A methionine just past the end of a short helix stood out at this site on the target, a DUF6036 domain-containing protein from Bacteroidota. Around it lay hydrophobic loop residues and a strand available for backbone pairing. All structures and binding outcomes here were computed, and none was checked by experiment.

Target sequence: MDILDEGILNLWKNLHDYNVKYIMVGGFATNLHGFSRTTDDCDIWIEDTPANRNNLRTALEKNEGLDFSAVERMEFVPGWSSIQLQSGLSLDIMTYLKGFPQEAFENCYNQASEALLYDLTIRFLQLNHLIEAKKQTGRPKDLIDVIELEKIQKGNV

Starting minibinder, 63 residues: RLYSKEELLKIVEEYVEELKEEIKKGKSDILSVDMYFDEEENALYLEIYFEGGASIIFKYEIQ

Folding the sequences together gives this model.
Amino acid sequence: MDILDEGILNLWKNLHDYNVKYIMVGGFATNLHGFSRTTDDCDIWIEDTPANRNNLRTALEKNEGLDFSAVERMEFVPGWSSIQLQSGLSLDIMTYLKGFPQEAFENCYNQASEALLYDLTIRFLQLNHLIEAKKQTGRPKDLIDVIELEKIQKGNV
Amino acid sequence: RLYSKEELLKIVEEYVEELKEEIKKGKSDILSVDMYFDEEENALYLEIYFEGGASIIFKYEIQ
């Protein structure tokens, strides 16, 4: 699934239109830093406040025309909370990353990298933060990603 | 913050009951709401399926 897929662009627009505070993480963030690998999921880290959860619910309901009360009612567990959209996109929502509790969200949000996707500005996890998150997760595929991301990091000196 | 098994079951059961009431009233696009416990995984599942192919799935492993 490509982040520039037309079916996904409406999601990004609605997230922005309804003021959802989120940071793109995971495989899409890795791709935006210039290390391409296949990913089927969109992973977002959200500010976990009642207001932001309501904004997220509103954006998803506008995008899908369905009842998304679950995003206000239920706790998100990374990797175990999955939303399948009508477009076929899997959306993983998380309120923390390993090594990055919710308290770190505001700092990471303010320092996030930005990409222009069509006419939308998308925040994604800053390179140093992404490397640290993958090191803390520590799966073999994450450590492989760290090797490539650290090459990019050194090139940006 | 961790929930006990009892707290989690209560939260999920209350929400499922609310959703089933909305389905009965014909005011929801939800096709089905399933709550079940998987003994092998020691996990509680909440699965919400919509018309049109959308779904929301939560899995909570119990310690």
């Amino acid at each position: 699934m490509d982040i520039l897929d037309e079916g996904i662009l409406n999601l990004w627009k609605n997230l922005h239109d309804y003021n959802v505070k989120y940071i793109m993480v995971g495989g899409f963030a890795t791709n935006l830093h210039g290390f391409s690998r296949t990913t089927d999921d969109c992973d977002i880290w959200i500010e976990d406040t009642p207001a932001n959860r309501n904004n997220l619910r509103t954006a998803l309901e506008k995008n899908e025309g369905l009842d998304f009360s679950a995003v206000e009612r239920m706790e998100f567990v990374p990797g175990w909370s999955s939303i399948q959209l009508q477009s076929g996109l899997s959306l993983d929502i998380m309120t923390y990353l390993k090594g990055f509790p919710q308290e770190a969200f505001e700092n990471c949000y303010n320092q996030a990298s930005e990409a222009l996707l069509y006419d939308l500005t998308i925040r994604f996890l800053q390179l140093n933060h992404l490397i640290e998150a993958k090191k803390q997760t520590g799966r073999p595929k994450d450590l492989i990603d760290v090797i490539e991301l650290e090459k990019i990091q050194k090139g940006n000196v | 913050r961790l929930y006990s098994k009892e707290e989690l079951l209560k939260i999920v059961e209350e929400y499922v009951e609310e959703l089933k009431e909305e389905i009965k009233k014909g005011k929801s696009d939800i096709l089905s709401v399933d709550m079940y416990f998987d003994e092998e995984e020691n996990a509680l599942y909440l699965e919400i399926y919509f018309e049109g192919g959308a779904s929301i799935i939560f899995k909570y492993e119990i310690q």

That methionine, target M74, lay against V12 and Y15 of the binder's first helix, L46 of its second strand, and F58 and Y60 of its third. The third strand paired with the target's through backbone hydrogen bonds: binder S55 with target Q84, I57 with S82, and K59 with W80. Each round mutated the binder and was compared with the incumbent, the best design up to that point.

## Round 1: D29F and I56K

Together, D29F and I56K were predicted to weaken binding severely. Binder D29, in a loop, had rested against target L66, and I56, on the third strand, against target F68 and I83. The variant could not be placed reliably, so its contacts were unknown. Putting a charged lysine against those hydrophobic side chains was a plausible cause, but the bulky phenylalanine may have contributed.

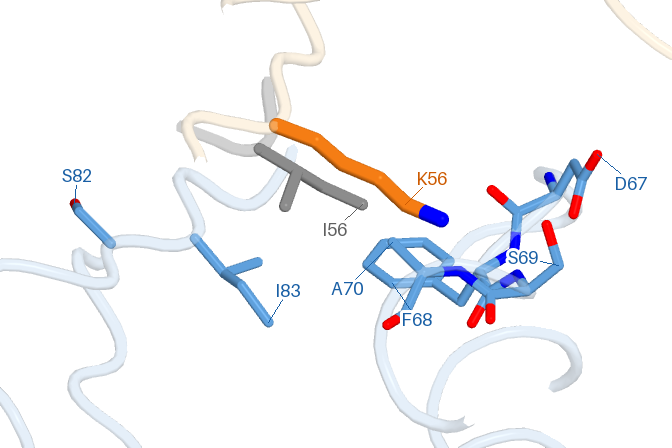
I56K laid onto the earlier pose near target F68 and I83, with the old side chain gray, the new one orange and target residues blue. In every panel, a dashed line is a polar contact in that particular model; the text counts only contacts that most of the models share.

## Round 2: A54L and I57V

Predicted binding weakened with A54L and I57V, both on the third strand. Alanine had only grazed the target, whereas leucine pressed against target L66 and Q86. Valine kept the backbone bond to target S82. Elsewhere, binder F58 lost target F76, Y60 lost its hydrogen bond to the target E75 backbone, and D29 sat near the like-charged target D67. The larger residue at 54 may have shifted the strand.

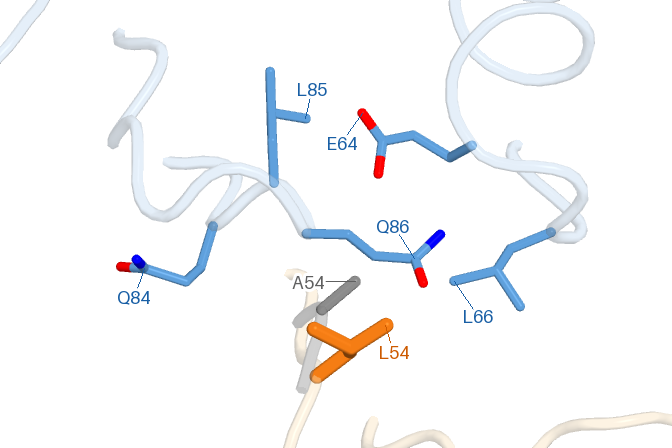
A54L beside target L66, Q84 and Q86.

## Round 3: A54L

On its own, A54L was also predicted to weaken binding. No dependable pose emerged, but the valine was evidently not needed for a loss. The alanine's faint contacts with target E64, L66 and Q84 through Q86 probably reflected a tight corner more than a pocket to fill.

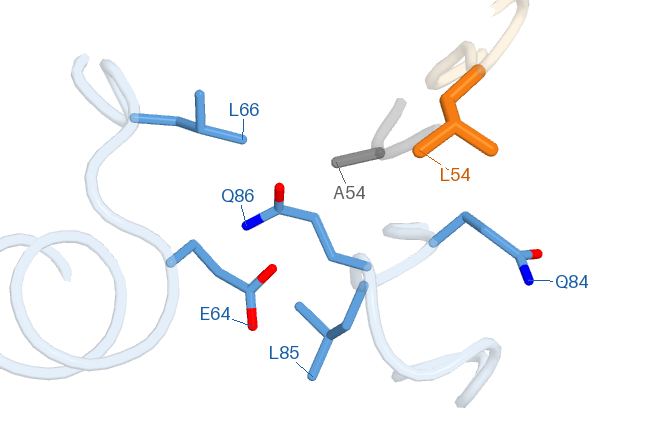
A54L laid onto the earlier pose, near target E64, L66 and Q86.

## Round 4: E51L

E51L left predicted binding essentially unchanged. On the second strand, glutamate and leucine alike only brushed target L66 and Q86, so the added hydrophobicity had little to bury against. Binder E61 gained contact with target W80, but the starting design remained the incumbent.

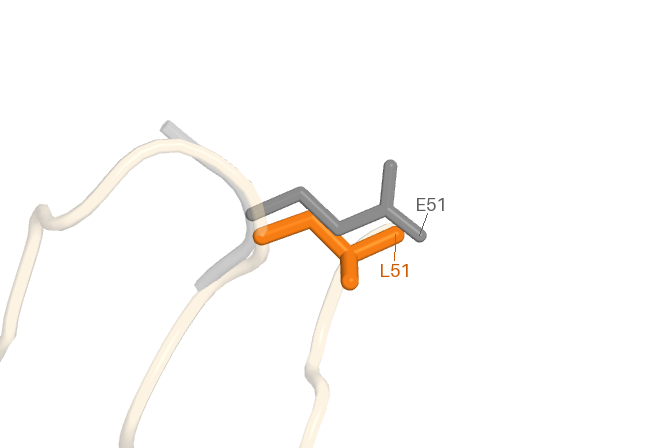
E51L, with no target residue close enough to be drawn.

## Round 5: I57T

I57T was predicted to strengthen binding and became the incumbent. Both residues made the same backbone bond to target S82, and binder Y15 lost a hydrogen bond to target S69, so the contacts did not explain the gain. Threonine keeps the branched shape that suits a strand, and its hydroxyl may be a better neighbor for a serine.

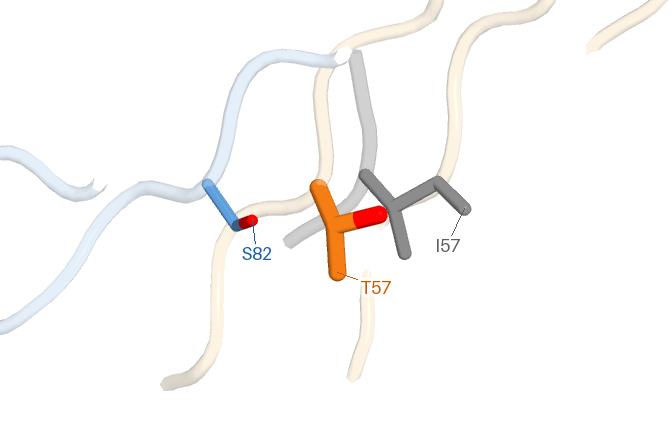
I57T opposite target S82.

## Round 6: R1W and T57E

Combining R1W with T57E made no real difference to predicted binding, and neither was kept. The terminal arginine had skimmed target F76, while tryptophan found no lasting contact. Glutamate preserved the backbone bond to target S82. Binder Y15 regained target S69, and I56 reached target A70. Position 57 seemed to accept another polar residue, although opposing effects could have canceled.

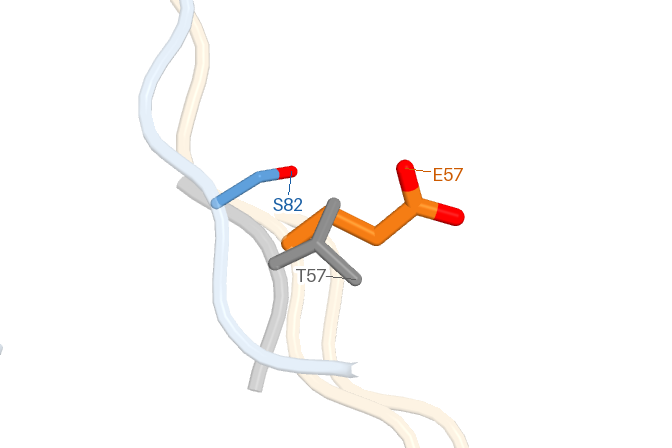
T57E opposite target S82.

## Round 7: Y3R and E14S

With Y3R and E14S, predicted binding strengthened, and both joined I57T in the incumbent. Binder Y3, in the opening loop, had by then been lying against target F76 and P78 and hydrogen bonding to the F76 backbone. Arginine formed a salt bridge with target E75 instead. On the first helix, E14 had only grazed target R73, and serine had no stable partner. The new charge pair was the likelier explanation, though neither mutation was tried alone.

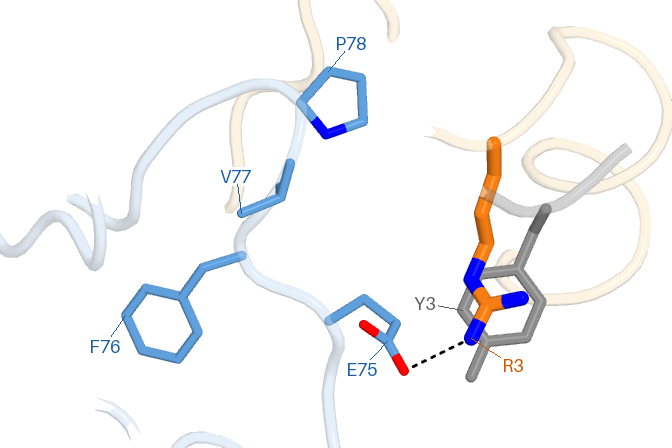
Y3R near target E75, F76 and P78.

## Round 8: F58M

The model predicted weaker binding for F58M. From the third strand, phenylalanine had spanned target A70, M74, F76 and S81. Methionine kept A70 and M74 but lost the others, and binder Y60's hydrogen bond to the target E75 backbone disappeared. A slim, flexible chain apparently could not cover this hollow as a flat ring did.

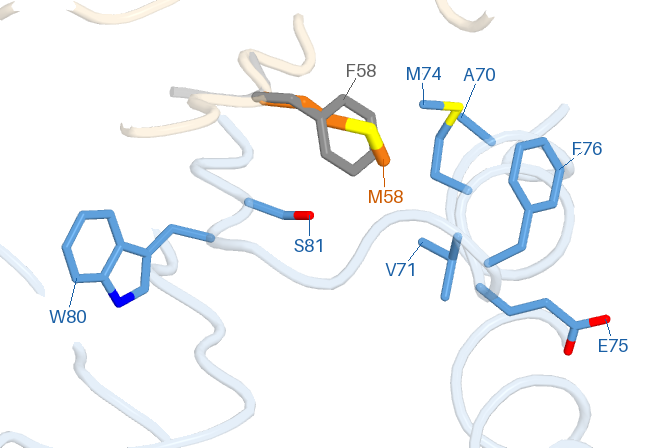
F58M among target A70, M74, F76 and S81.

## Round 9: S55A and E61D

S55A and E61D, toward opposite ends of the third strand, were predicted to weaken binding. Their backbone bonds to target Q84 and P78 survived, and binder E22 gained a salt bridge with target R73. However, the shorter aspartate no longer lay against target W80. That loss may have mattered, as may alanine's poorer preference for strands.

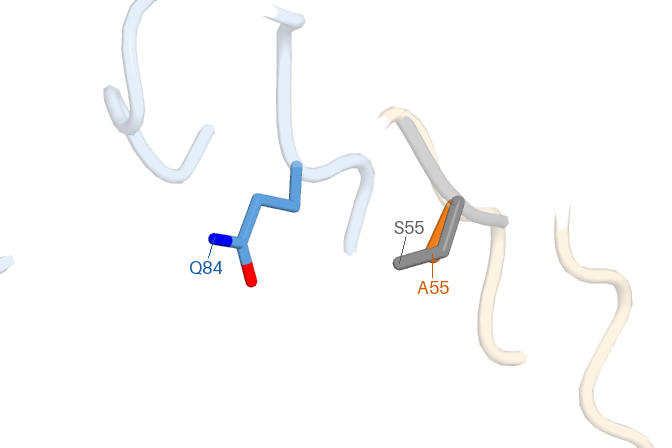
S55A opposite target Q84.

## Round 10: L8S

L8S weakened predicted binding. The leucine, on the first helix, had covered target P78, and serine made no persistent contact. New contacts appeared, from binder L2 to target P78, Y15 to the E75 backbone and L19 to M74, but did not compensate. The proline ring probably needed a hydrophobic partner here, and serine may also have made the helix less stable.

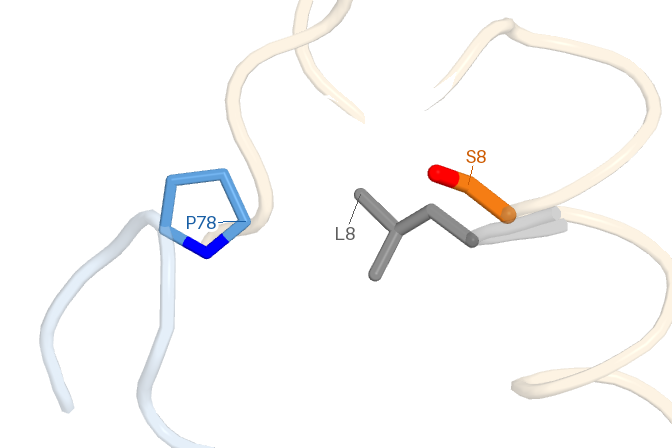
L8S beside target P78.

## Round 11: E22H and F58I

The pair E22H and F58I was predicted to weaken binding. At position 22, on the first helix, neither residue held a consistent target contact. Isoleucine at 58 retained only target M74, giving up A70, F76 and S81. This echoed the methionine result and suggested that hydrophobicity alone was not enough there, though a cost from histidine could not be excluded.

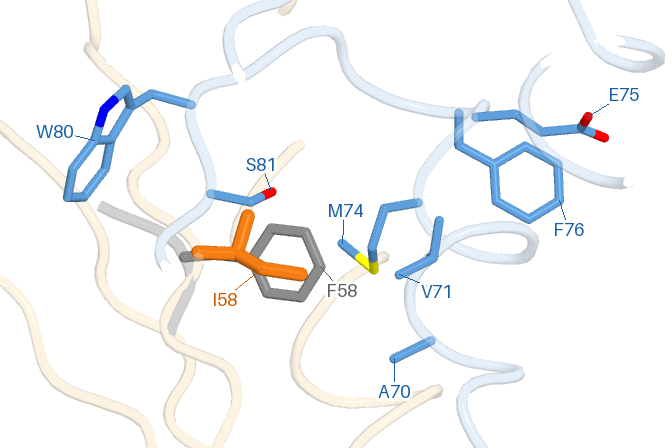
F58I among target A70, M74, F76 and S81.

## Round 12: F58Y and K59V

Predicted binding held level with F58Y and K59V, and the incumbent stayed. Tyrosine kept all of phenylalanine's partners and added a hydrogen bond to the target A70 backbone. Valine, like lysine, paired with the backbone of target W80 and lay against that residue, while binder I11 picked up target M74. The result fitted a preference for an aromatic ring at 58, with no evident reward for the hydroxyl.

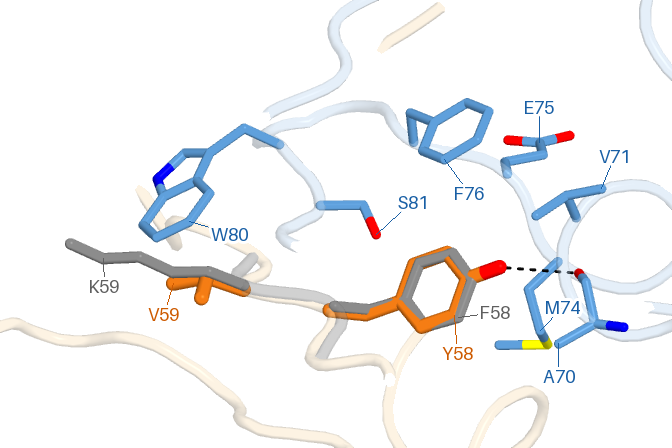
F58Y and K59V, with target A70, M74, F76 and W80.

## Round 13: D29M

For D29M, the prediction was weaker binding. In the incumbent, this loop aspartate touched target L66 and D67 and hydrogen bonded to the D67 backbone. Methionine kept only L66. Despite the nearby negative charge, the short polar residue seemed to hold the loop in a way a hydrophobic one could not, which also cast suspicion on the earlier D29F.

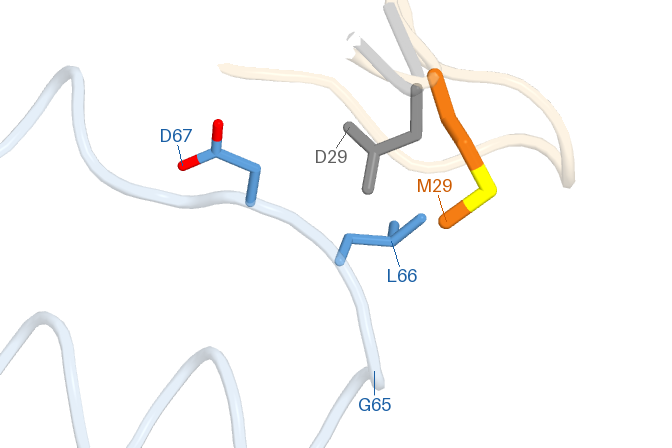
D29M near target G65, L66 and D67.

## Round 14: A43L and F50L

A43L and F50L, both on the second strand, were predicted to strengthen binding and were carried forward. Alanine had made no steady contact, whereas L43 reached target W80. At 50, leucine kept target L66 and exchanged D67 for F68, a better hydrophobic match.

The rest of the interface adjusted too. Binder Y15 hydrogen bonded to the target E75 backbone, L19 met M74, and E22 formed a salt bridge with R73, while binder L46 lost target M74 and I56 lost I83. Either leucine, or both, could have produced the gain.

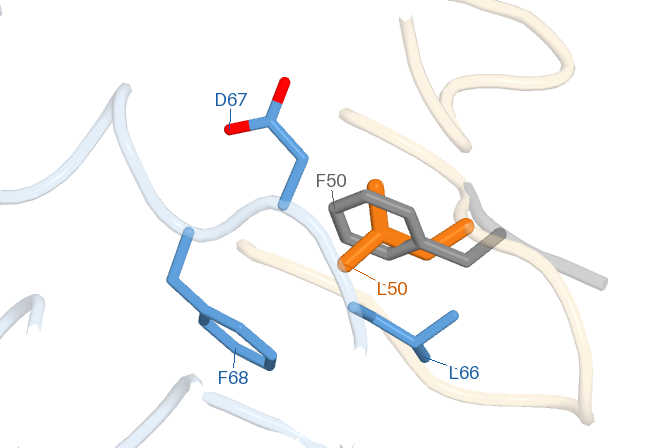
F50L near target L66, D67 and F68.

## Round 15: A54I and S55Q

A54I with S55Q was predicted to weaken binding sharply. Where alanine had made glancing contact, isoleucine pushed against target L66, F68 and Q86. Glutamine kept the backbone bond to target Q84. Binder L50 lost target F68 and K59 lost a hydrogen bond to target S82, although binder L2 and E61 gained target P78 and I56 regained I83. Crowding at 54 would agree with both leucine variants, but glutamine's share remained unknown.

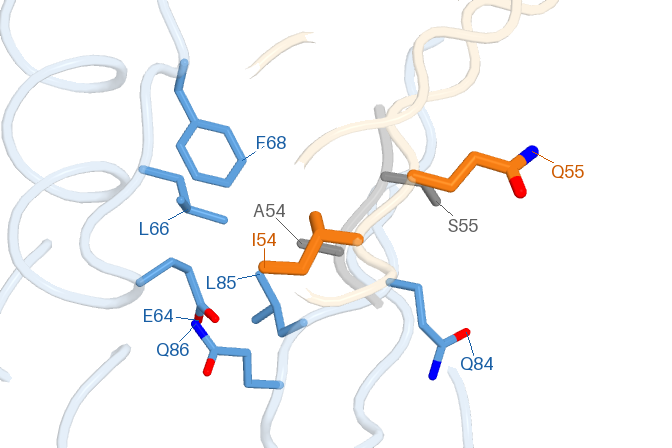
A54I and S55Q near target L66, F68, Q84 and Q86.

## Round 16: E51K and G52K

E51K and G52K had little effect on predicted binding and were not adopted. K51 only skimmed target L66, much as glutamate had. In the adjoining loop, K52 leaned on target Q86, which glycine had scarcely reached, while binder L50 lost target L66. Neither lysine found a salt bridge, and this rim seemed fairly indifferent to charge.

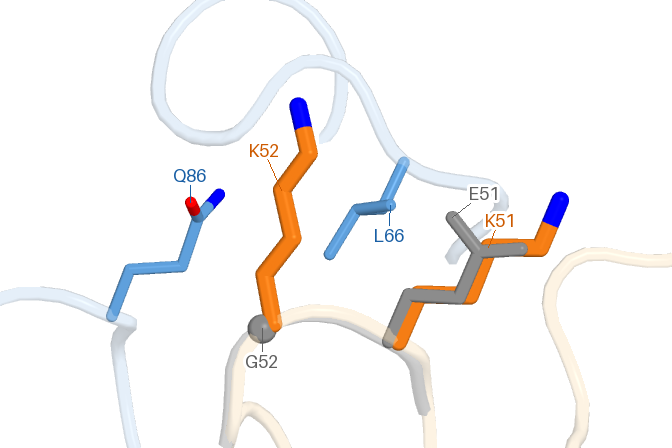
G52K and E51K near target L66 and Q86.

## The best design and what the target favors

The best design came from round 14 and carried Y3R, E14S, A43L, F50L and I57T. Its modelled interface was confident, and its predicted binding was far stronger than that of the start.

Final sequence: RLRSKEELLKIVESYVEELKEEIKKGKSDILSVDMYFDEEENLLYLEIYLEGGASITFKYEIQ

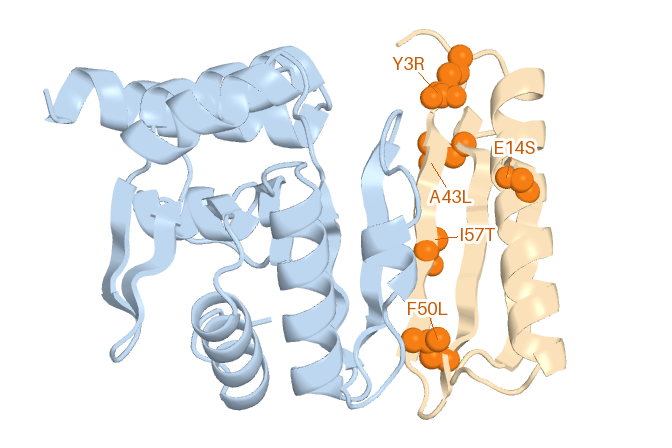
The whole final complex, with the target pale blue, the binder pale orange and side chains that differ from the start as orange spheres.

The predictions favored a binder strand paired with target P78, W80, S82 and Q84 through positions 61, 59, 57 and 55. Along it, they favored an aromatic ring at 58 against target A70, M74, F76 and S81, and threonine over isoleucine at 57. Glutamate at 61 lay against target W80 and, in the final model, also reached Y96 and K98.

Hydrophobic cover surrounded that strand, with binder Y15, L19 and I48 on target M74, L8 on P78, L43 on W80, and L50 and I56 on F68. Polar partners lined the edges: binder R3 paired with target E75, E18 and E22 with R73, and D29 with the D67 backbone. Positions 51 and 52 appeared tolerant.

The predictions argued against enlarging A54, removing the ring at 58, trading L8 for a small polar residue or making D29 hydrophobic. Less certainly, because they came only in pairs with other mutations, they also disfavored a charge at 56, a shorter side chain at 61 and replacing S55.